User: The target is QueG, the tRNA epoxyqueuosine(34) reductase from Betaproteobacteria, possibly just one domain of it, and the binder is a nanobody.

Target sequence: MSLIELFVWDEGVFKEKLAGSAIYRIGHEQWLRNIAVALGNAPVSLEIIEALRARSAHVSEMVREHVAWALARHGVAV

Starting nanobody: DVQLQESGGGSVQAGGSLTLSCTASGLDLSIYAVGWYRQAPGKERELIATILVNGKTLYKDSVQGRFIITRDNTGDNTKSTVTLQMNRLKPEDTAVYYCNTPRVNPARDTWGQGTRVTVSS

A model of the two together, with the target as the first chain:
Amino acid sequence: MSLIELFVWDEGVFKEKLAGSAIYRIGHEQWLRNIAVALGNAPVSLEIIEALRARSAHVSEMVREHVAWALARHGVAV
Amino acid sequence: DVQLQESGGGSVQAGGSLTLSCTASGLDLSIYAVGWYRQAPGKERELIATILVNGKTLYKDSVQGRFIITRDNTGDNTKSTVTLQMNRLKPEDTAVYYCNTPRVNPARDTWGQGTRVTVSS
């Protein structure tokens, strides 16, 4: 399963898919932050830029900051 | 607010070519990433090609090898243009085409009228 596929999970899907795993305890907010960092370090693609931009207005400041960092790493100006 | 103007759309038979242009008055396109988007009837707008500030180009798989995005920076940056050369057009390329400078937050994107491309079989 690709990073992009994991990144588009909303909180409900995250809880359903990861119930009973150690990863579940980090929560959806940290799930998104961690994947945003990975996407920022991945080879650039249109799909990555689109996926990151879709999360750029997330309610969590932590998620917004890491999404913005990842986009900037790929050459998308604010 | 800044808007980019699209031109060059039209009707063409499958296998044909079109060149779209993207201009902005008073804006230096050479310091922005510039993307071409398209919206087919009943579908969401999708980013299909971009040219990054460093000149790197990215394409969606559906257009890779057929579409070429270029930026013309002739040393007078007040007249920079971005073009999309579309070759070997297919009916599925039928859409309204837009250019934009993709923002970190897409809610801040502004959209012009676009330029309609119709490809008949």
């Amino acid at each position: 399963m690709s990073l992009i596929e994991l990144f588009v999970w909303d909180e409900g899907v995250f809880k359903e898919k990861l119930a009973g795993s150690a990863i579940y305890r980090i929560g959806h907010e940290q799930w998104l932050r961690n994947i945003a960092v990975a996407l920022g370090n991945a080879p650039v693609s249109l799909e990555i830029i689109e996926a990151l931009r879709a999360r750029s207005a997330h309610v969590s400041e932590m998620v917004r900051e890491h999404v913005a960092w990842a986009l900037a790493r790929h050459g998308v100006a604010v | 607010d800044v808007q980019l103007q699209e031109s060059g759309g039209g009707s063409v038979q499958a296998g044909g070519s079109l060149t779209l242009s993207c201009t902005a008055s008073g804006l230096d396109l050479s310091i922005y990433a510039v993307g071409w988007y398209r919206q087919a009837p009943g579908k969401e707008r999708e980013l299909i090609a971009t040219i990054l500030v460093n000149g790197k180009t990215l394409y969606k798989d559906s257009v890779q090898g057929r579409f070429i995005i270029t930026r013309d920076n002739t040393g007078d940056n007040t007249k920079s243009t971005v073009t999309l050369q579309m070759n070997r057009l297919k009916p599925e390329d039928t859409a309204v085409y837009y250019c934009n400078t993709p923002r970190v937050n897409p809610a801040r994107d502004t959209w012009g009228q676009g330029t309609r491309v119709t490809v008949s079989s």

Where is the site, and how does the nanobody sit on it?

Expert: The site spans helical residues such as Leu46, Ile49 and Arg53, and loop residues at Val44, Ser45 and the end of the chain. Numbering is sequential along each chain, with no antibody scheme. All structures and binding effects here are computed, and none is an experimental measurement.

The binder's framework Leu47 rests on target Leu46 and Glu50, while CDR2 covers Val44 to Leu46. In CDR3, Pro102, Arg103, Pro106 and Asp109 surround target Arg53, and Val104 lies against target Ala68, Leu71 and Val78. Each round is compared with the reference, meaning the best design so far.

User: What does methionine in place of the binder's Pro106 do?

Expert: It is predicted to weaken binding. The proline ring lies against target Arg53, whereas the methionine variant cannot be placed on the target with confidence. That leaves no new contacts to explain the loss, and the starting design remains the reference.

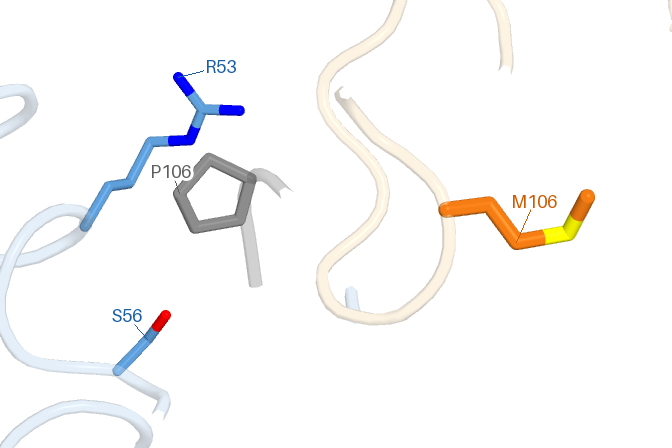
Methionine in place of Pro106, laid onto the earlier design's pose near target Arg53 and Ser56, with the old side chain gray, the new one orange and target residues blue. The close-ups each come from a single predicted structure, whose polar contacts are dashed; the text goes by what most predictions agree on, which may be fewer bonds.

User: How about tryptophan in place of Pro102 together with phenylalanine in place of Arg103?

Expert: The pair is predicted to be harmless but no help, so the reference stands. Tryptophan keeps the proline's contact with target Arg53 and reaches Val76, while position 103 loses its backbone hydrogen bond to Arg53. Binder Tyr37 and Val53 gain hydrogen bonds to target Arg53 and Gly75, but binder Val104 lets go of Ser56 and Leu71. The gains and losses may cancel.

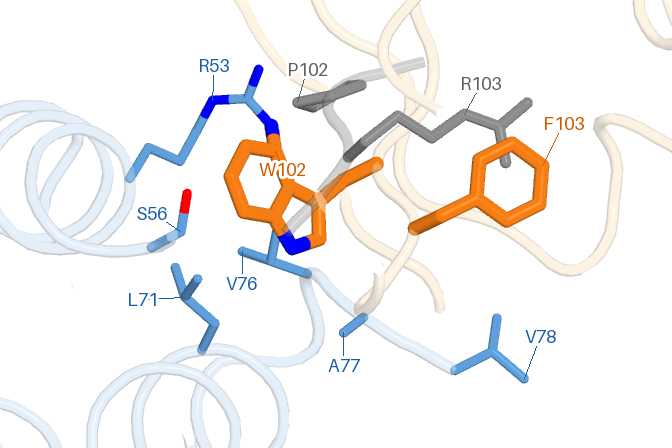
Tryptophan in place of Pro102 and phenylalanine in place of Arg103, with target Arg53, Ser56, Leu71, Val76, Ala77 and Val78.

User: And phenylalanine in place of Pro106?

Expert: This is computed to be neutral and is not kept. The ring gives up the proline's contact with target Arg53 and only grazes Ser56. Elsewhere, the interface rearranges much as in the previous round. Proline is apparently not essential here, though the contacts do not reveal why phenylalanine fares better than methionine.

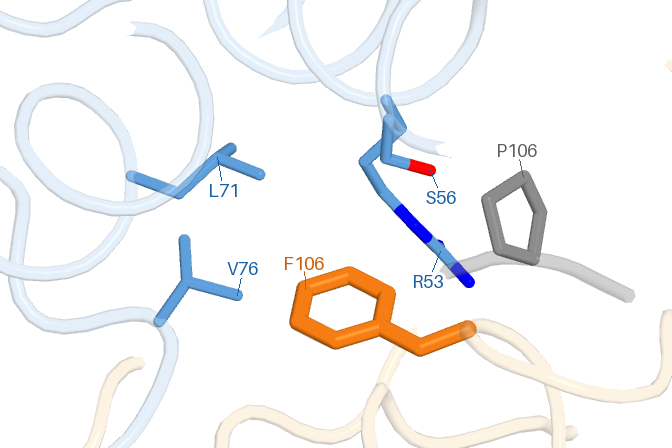
Phenylalanine in place of Pro106, with target Arg53, Ser56, Leu71 and Val76.

User: In CDR2, what happens with aspartate in place of Thr50?

Expert: Binding is predicted to stay about the same, so threonine remains. A contact with target Leu46 is exchanged for a salt bridge with target Arg53. That arginine already pairs with binder Asp109, so another acid may add too little to outweigh the lost packing and the cost of shedding water.

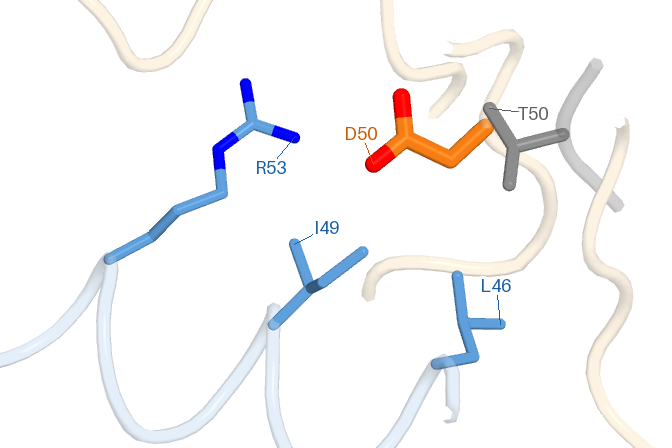
Aspartate in place of Thr50, with target Leu46, Ile49 and Arg53.

User: What about serine in place of Asp109?

Expert: That variant is expected to be a weaker binder and is set aside. Aspartate forms the salt bridge with target Arg53, and with serine no reliable binding arrangement emerges. Being short and uncharged, serine probably cannot stand in for the carboxylate.

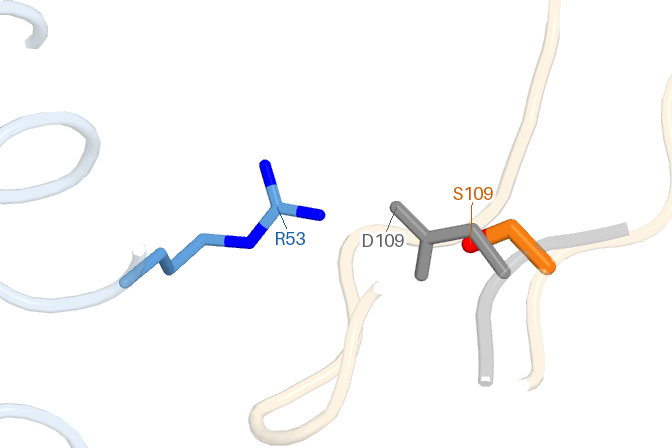
Serine in place of Asp109, with target Arg53.

User: What comes of glycine in place of the binder's Arg103?

Expert: It is predicted to be harmless, with no gain to carry forward. The hydrogen bond to target Arg53 comes from the backbone, so glycine still makes it. Binder Ala33 also meets target Val76, and binder Val53 bonds to Gly75. In this design, the arginine side chain seems dispensable.

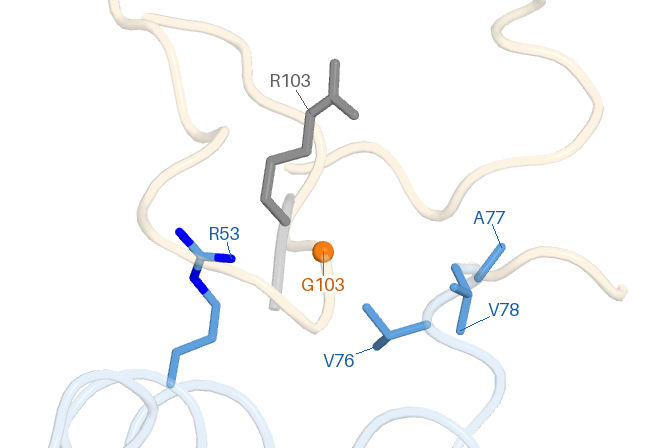
Glycine in place of Arg103, with target Arg53, Val76, Ala77 and Val78.

User: And glutamate in place of Leu52, in CDR2?

Expert: This is computed to be strongly unfavorable, and leucine stays. Leucine only brushes target His74, yet the glutamate variant has no dependable position on the target. So light a contact does not explain the drop, although a charge may be poorly suited to the largely nonpolar surface nearby.

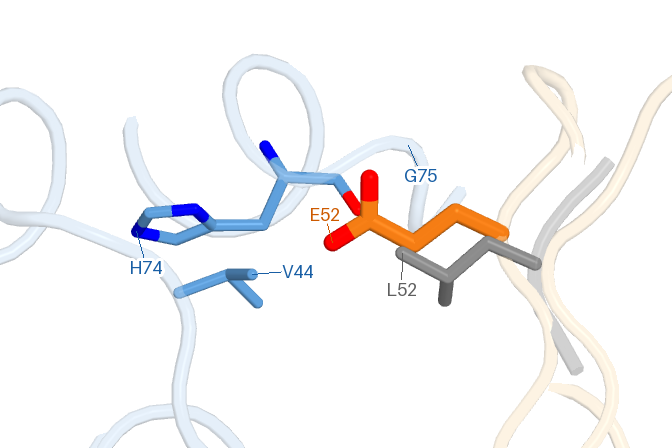
Glutamate in place of Leu52, with target Val44, His74 and Gly75.

User: What about phenylalanine in place of Asn100 along with histidine in place of Asn105, both in CDR3?

Expert: Together they are predicted to strengthen binding, and this design becomes the reference. Asn100 has no lasting target contact, and phenylalanine just skims Arg53. Asn105 only grazes target Ser56 and Ala57, whereas histidine lies against Ser56 and hydrogen-bonds to its backbone.

Elsewhere, binder Arg103 bonds to the backbone of target Val78, binder Tyr32 meets Ala77 and Leu52 meets Val44, while Thr50 leaves Leu46. Histidine's polar ring plausibly suits the serine, but neither mutation appears alone, so the credit belongs to the pair.

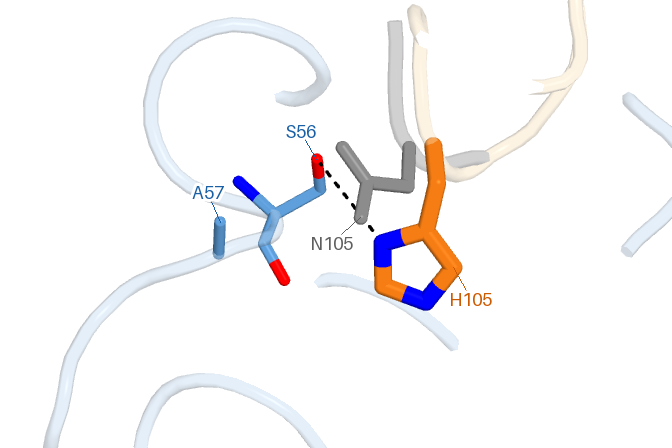
Histidine in place of Asn105, with target Ser56 and Ala57.

User: What does proline in place of Leu58 do in CDR2?

Expert: This variant is expected to be a much stronger binder and takes over as the reference. Proline covers the same target residues as leucine: Val44, Ser45 and Leu46. The changes lie around it, as binder Thr50 regains Leu46, Leu52 reaches Ile49, and Val53 forms a backbone-to-backbone hydrogen bond with Gly75. A more compact side chain may let CDR2 settle closer to the target.

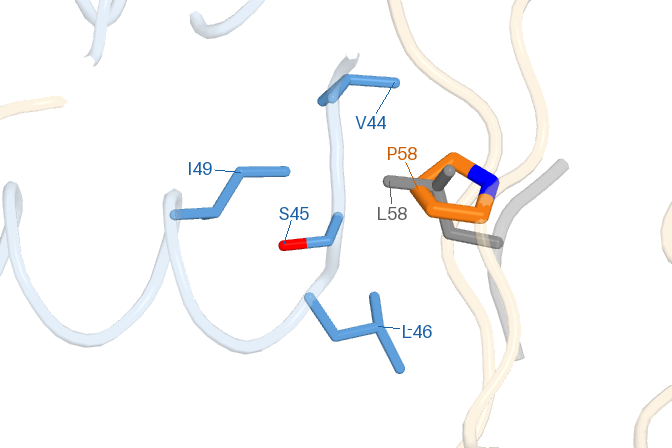
Proline in place of Leu58, with target Val44, Ser45, Leu46 and Ile49.

User: How does tyrosine in place of Asp109 fare?

Expert: It is predicted to be very harmful, so aspartate is retained. Tyrosine cannot form the salt bridge with target Arg53, and the model finds no convincing way to seat the variant. With both a small and a large uncharged replacement faring poorly, the negative charge is probably what matters.

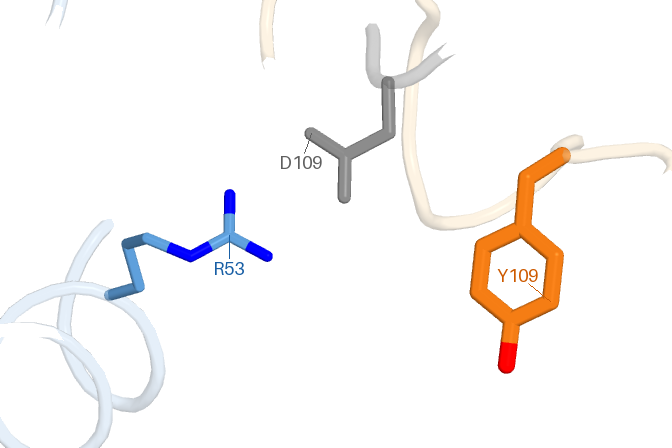
Tyrosine in place of Asp109, laid onto the earlier design's pose near target Arg53.

User: And leucine in place of Pro102?

Expert: Leucine is predicted to be helpful and joins the reference. Proline touches only target Arg53, while leucine also reaches Ile49 and Val76. It seems to fill a nonpolar space between them, outweighing the contacts that binder Tyr32 and Leu52 lose with Ala77 and Val44. The earlier tryptophan does not reach Ile49, though its companion mutation and different reference blur the comparison.

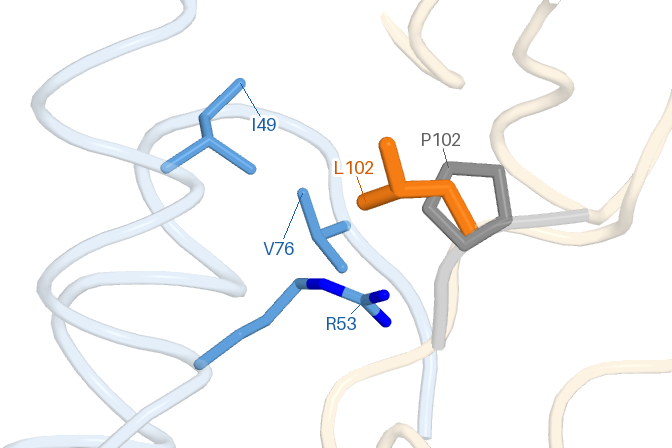
Leucine in place of Pro102, with target Ile49, Arg53 and Val76.

User: What happens with phenylalanine in place of Leu52?

Expert: It is predicted to weaken binding sharply and is dropped. Leucine sits against target Ile49 and Gly75, while the ring spreads over Val44, Ile49, His74 and Val76. However, binder Val53 loses both its packing and its backbone bond with Gly75, and Thr50 loses Leu46. The extra bulk may push CDR2 out of position. Taken with glutamate, this suggests that both size and nonpolar character matter here.

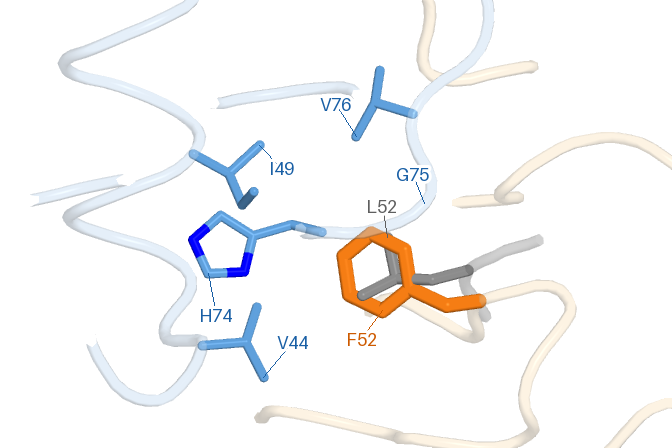
Phenylalanine in place of Leu52, with target Val44, Ile49, His74, Gly75 and Val76.

User: What about alanine in place of Tyr59, in CDR2?

Expert: The mutation is computed to be neutral, leaving the reference as it is. Either residue makes only glancing contact with target Leu46, so the aromatic ring probably contributes little to the interface.

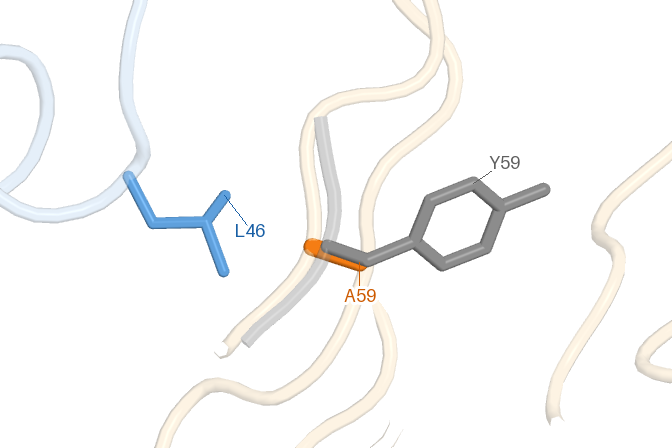
Alanine in place of Tyr59, with target Leu46.

User: And alanine in place of Asn54 combined with tyrosine in place of His105?

Expert: The combination is expected to be a far weaker binder, and neither mutation is kept. Asn54, in CDR2, lightly touches target Arg73, His74 and Gly75, where alanine makes no lasting contact. Tyrosine rests on target Ser56 as histidine does, and binder Leu52 shifts from Gly75 toward Val44. These modest changes do not account for so large a loss, and either mutation could be responsible.

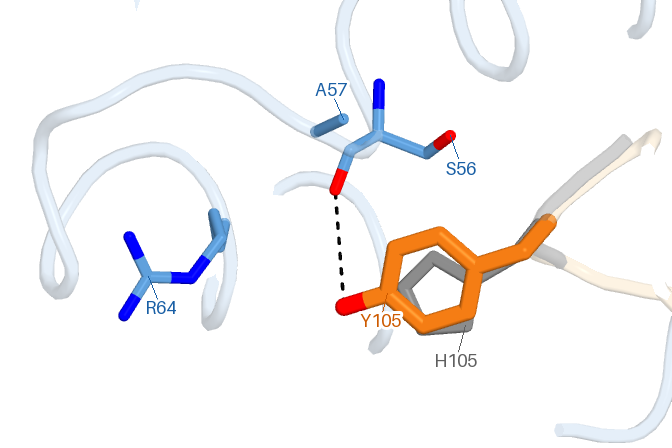
Tyrosine in place of His105, with target Ser56, Ala57 and Arg64.

User: What does leucine in place of Val104 do?

Expert: It is computed to be unfavorable, so valine stays. Both residues bond through their backbone to target Ser56 and touch Ala68, Leu71 and Val78. Leucine, however, loses valine's contact with Val76 and its backbone-to-backbone bond with Ala77, and a new bond from binder His105 to Ser56 does not compensate. The longer side chain may hold the end of the target chain away.

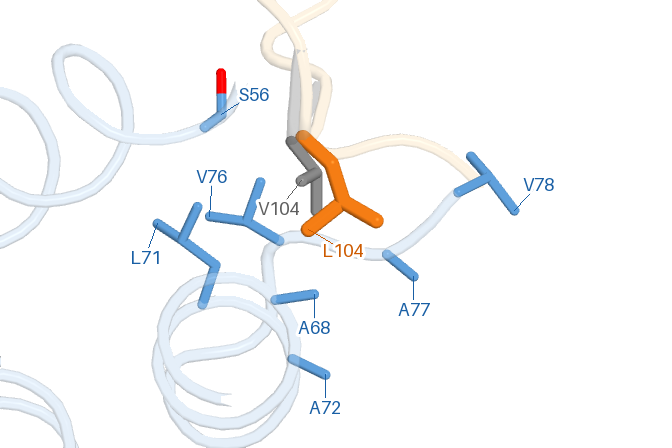
Leucine in place of Val104, with target Ser56, Ala68, Leu71, Ala72, Val76, Ala77 and Val78.

User: And valine in place of Pro58?

Expert: Binding is predicted to be essentially unchanged, and proline remains. Valine covers target Val44, Ser45 and Leu46 too, although binder Leu52 loses Ile49. This suggests that proline's advantage over leucine comes from compactness more than from its rigid ring.

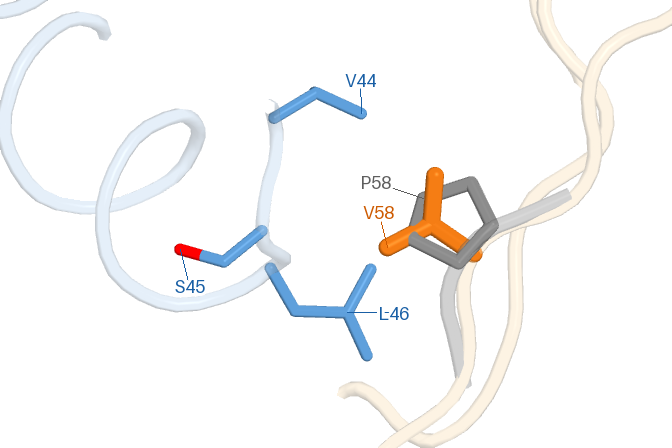
Valine in place of Pro58, with target Val44, Ser45 and Leu46.

User: Which design is best overall, and what does this target want from a binder?

Expert: The best design carries proline in place of Leu58, phenylalanine in place of Asn100, leucine in place of Pro102 and histidine in place of Asn105. It is expected to be a much stronger binder than the start, and its interface is modelled with confidence.

Final nanobody: DVQLQESGGGSVQAGGSLTLSCTASGLDLSIYAVGWYRQAPGKERELIATILVNGKTPYKDSVQGRFIITRDNTGDNTKSTVTLQMNRLKPEDTAVYYCFTLRVHPARDTWGQGTRVTVSS

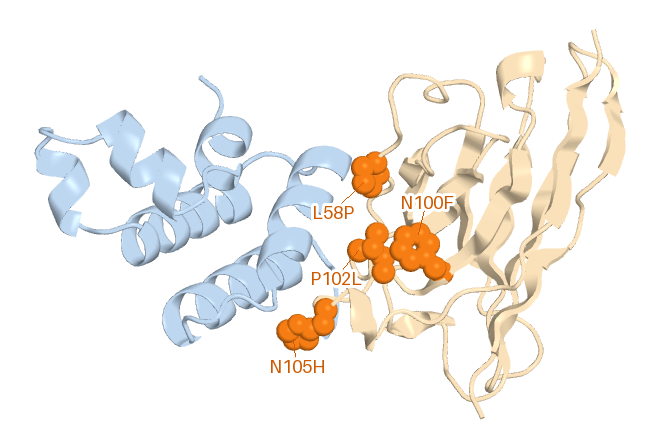
The whole final complex, with the target pale blue, the binder pale orange and side chains that differ from the start as orange spheres.

The predictions favor an acid, Asp109, facing target Arg53, surrounded by nonpolar side chains of well-matched size. In CDR3, that means leucine at 102 against target Ile49 and Val76, and valine at 104 against Ala68, Leu71 and Val78. In CDR2, it means leucine at 52 and a compact proline or valine at 58, over target Val44 to Leu46. Backbone hydrogen bonds from binder Val53, Arg103 and Val104 complete the fit, and Phe100 and His105 are favored as a pair.

Binder positions 50, 59 and 103 tolerate a change without benefit in the designs where they are varied. The predictions argue against removing the charge at 109, placing glutamate or phenylalanine at 52, lengthening Val104 to leucine, using methionine at 106, or combining alanine at 54 with tyrosine at 105. Reaching more target residues is not enough, and the favored side chains are those that fit while leaving the neighboring backbone bonds intact.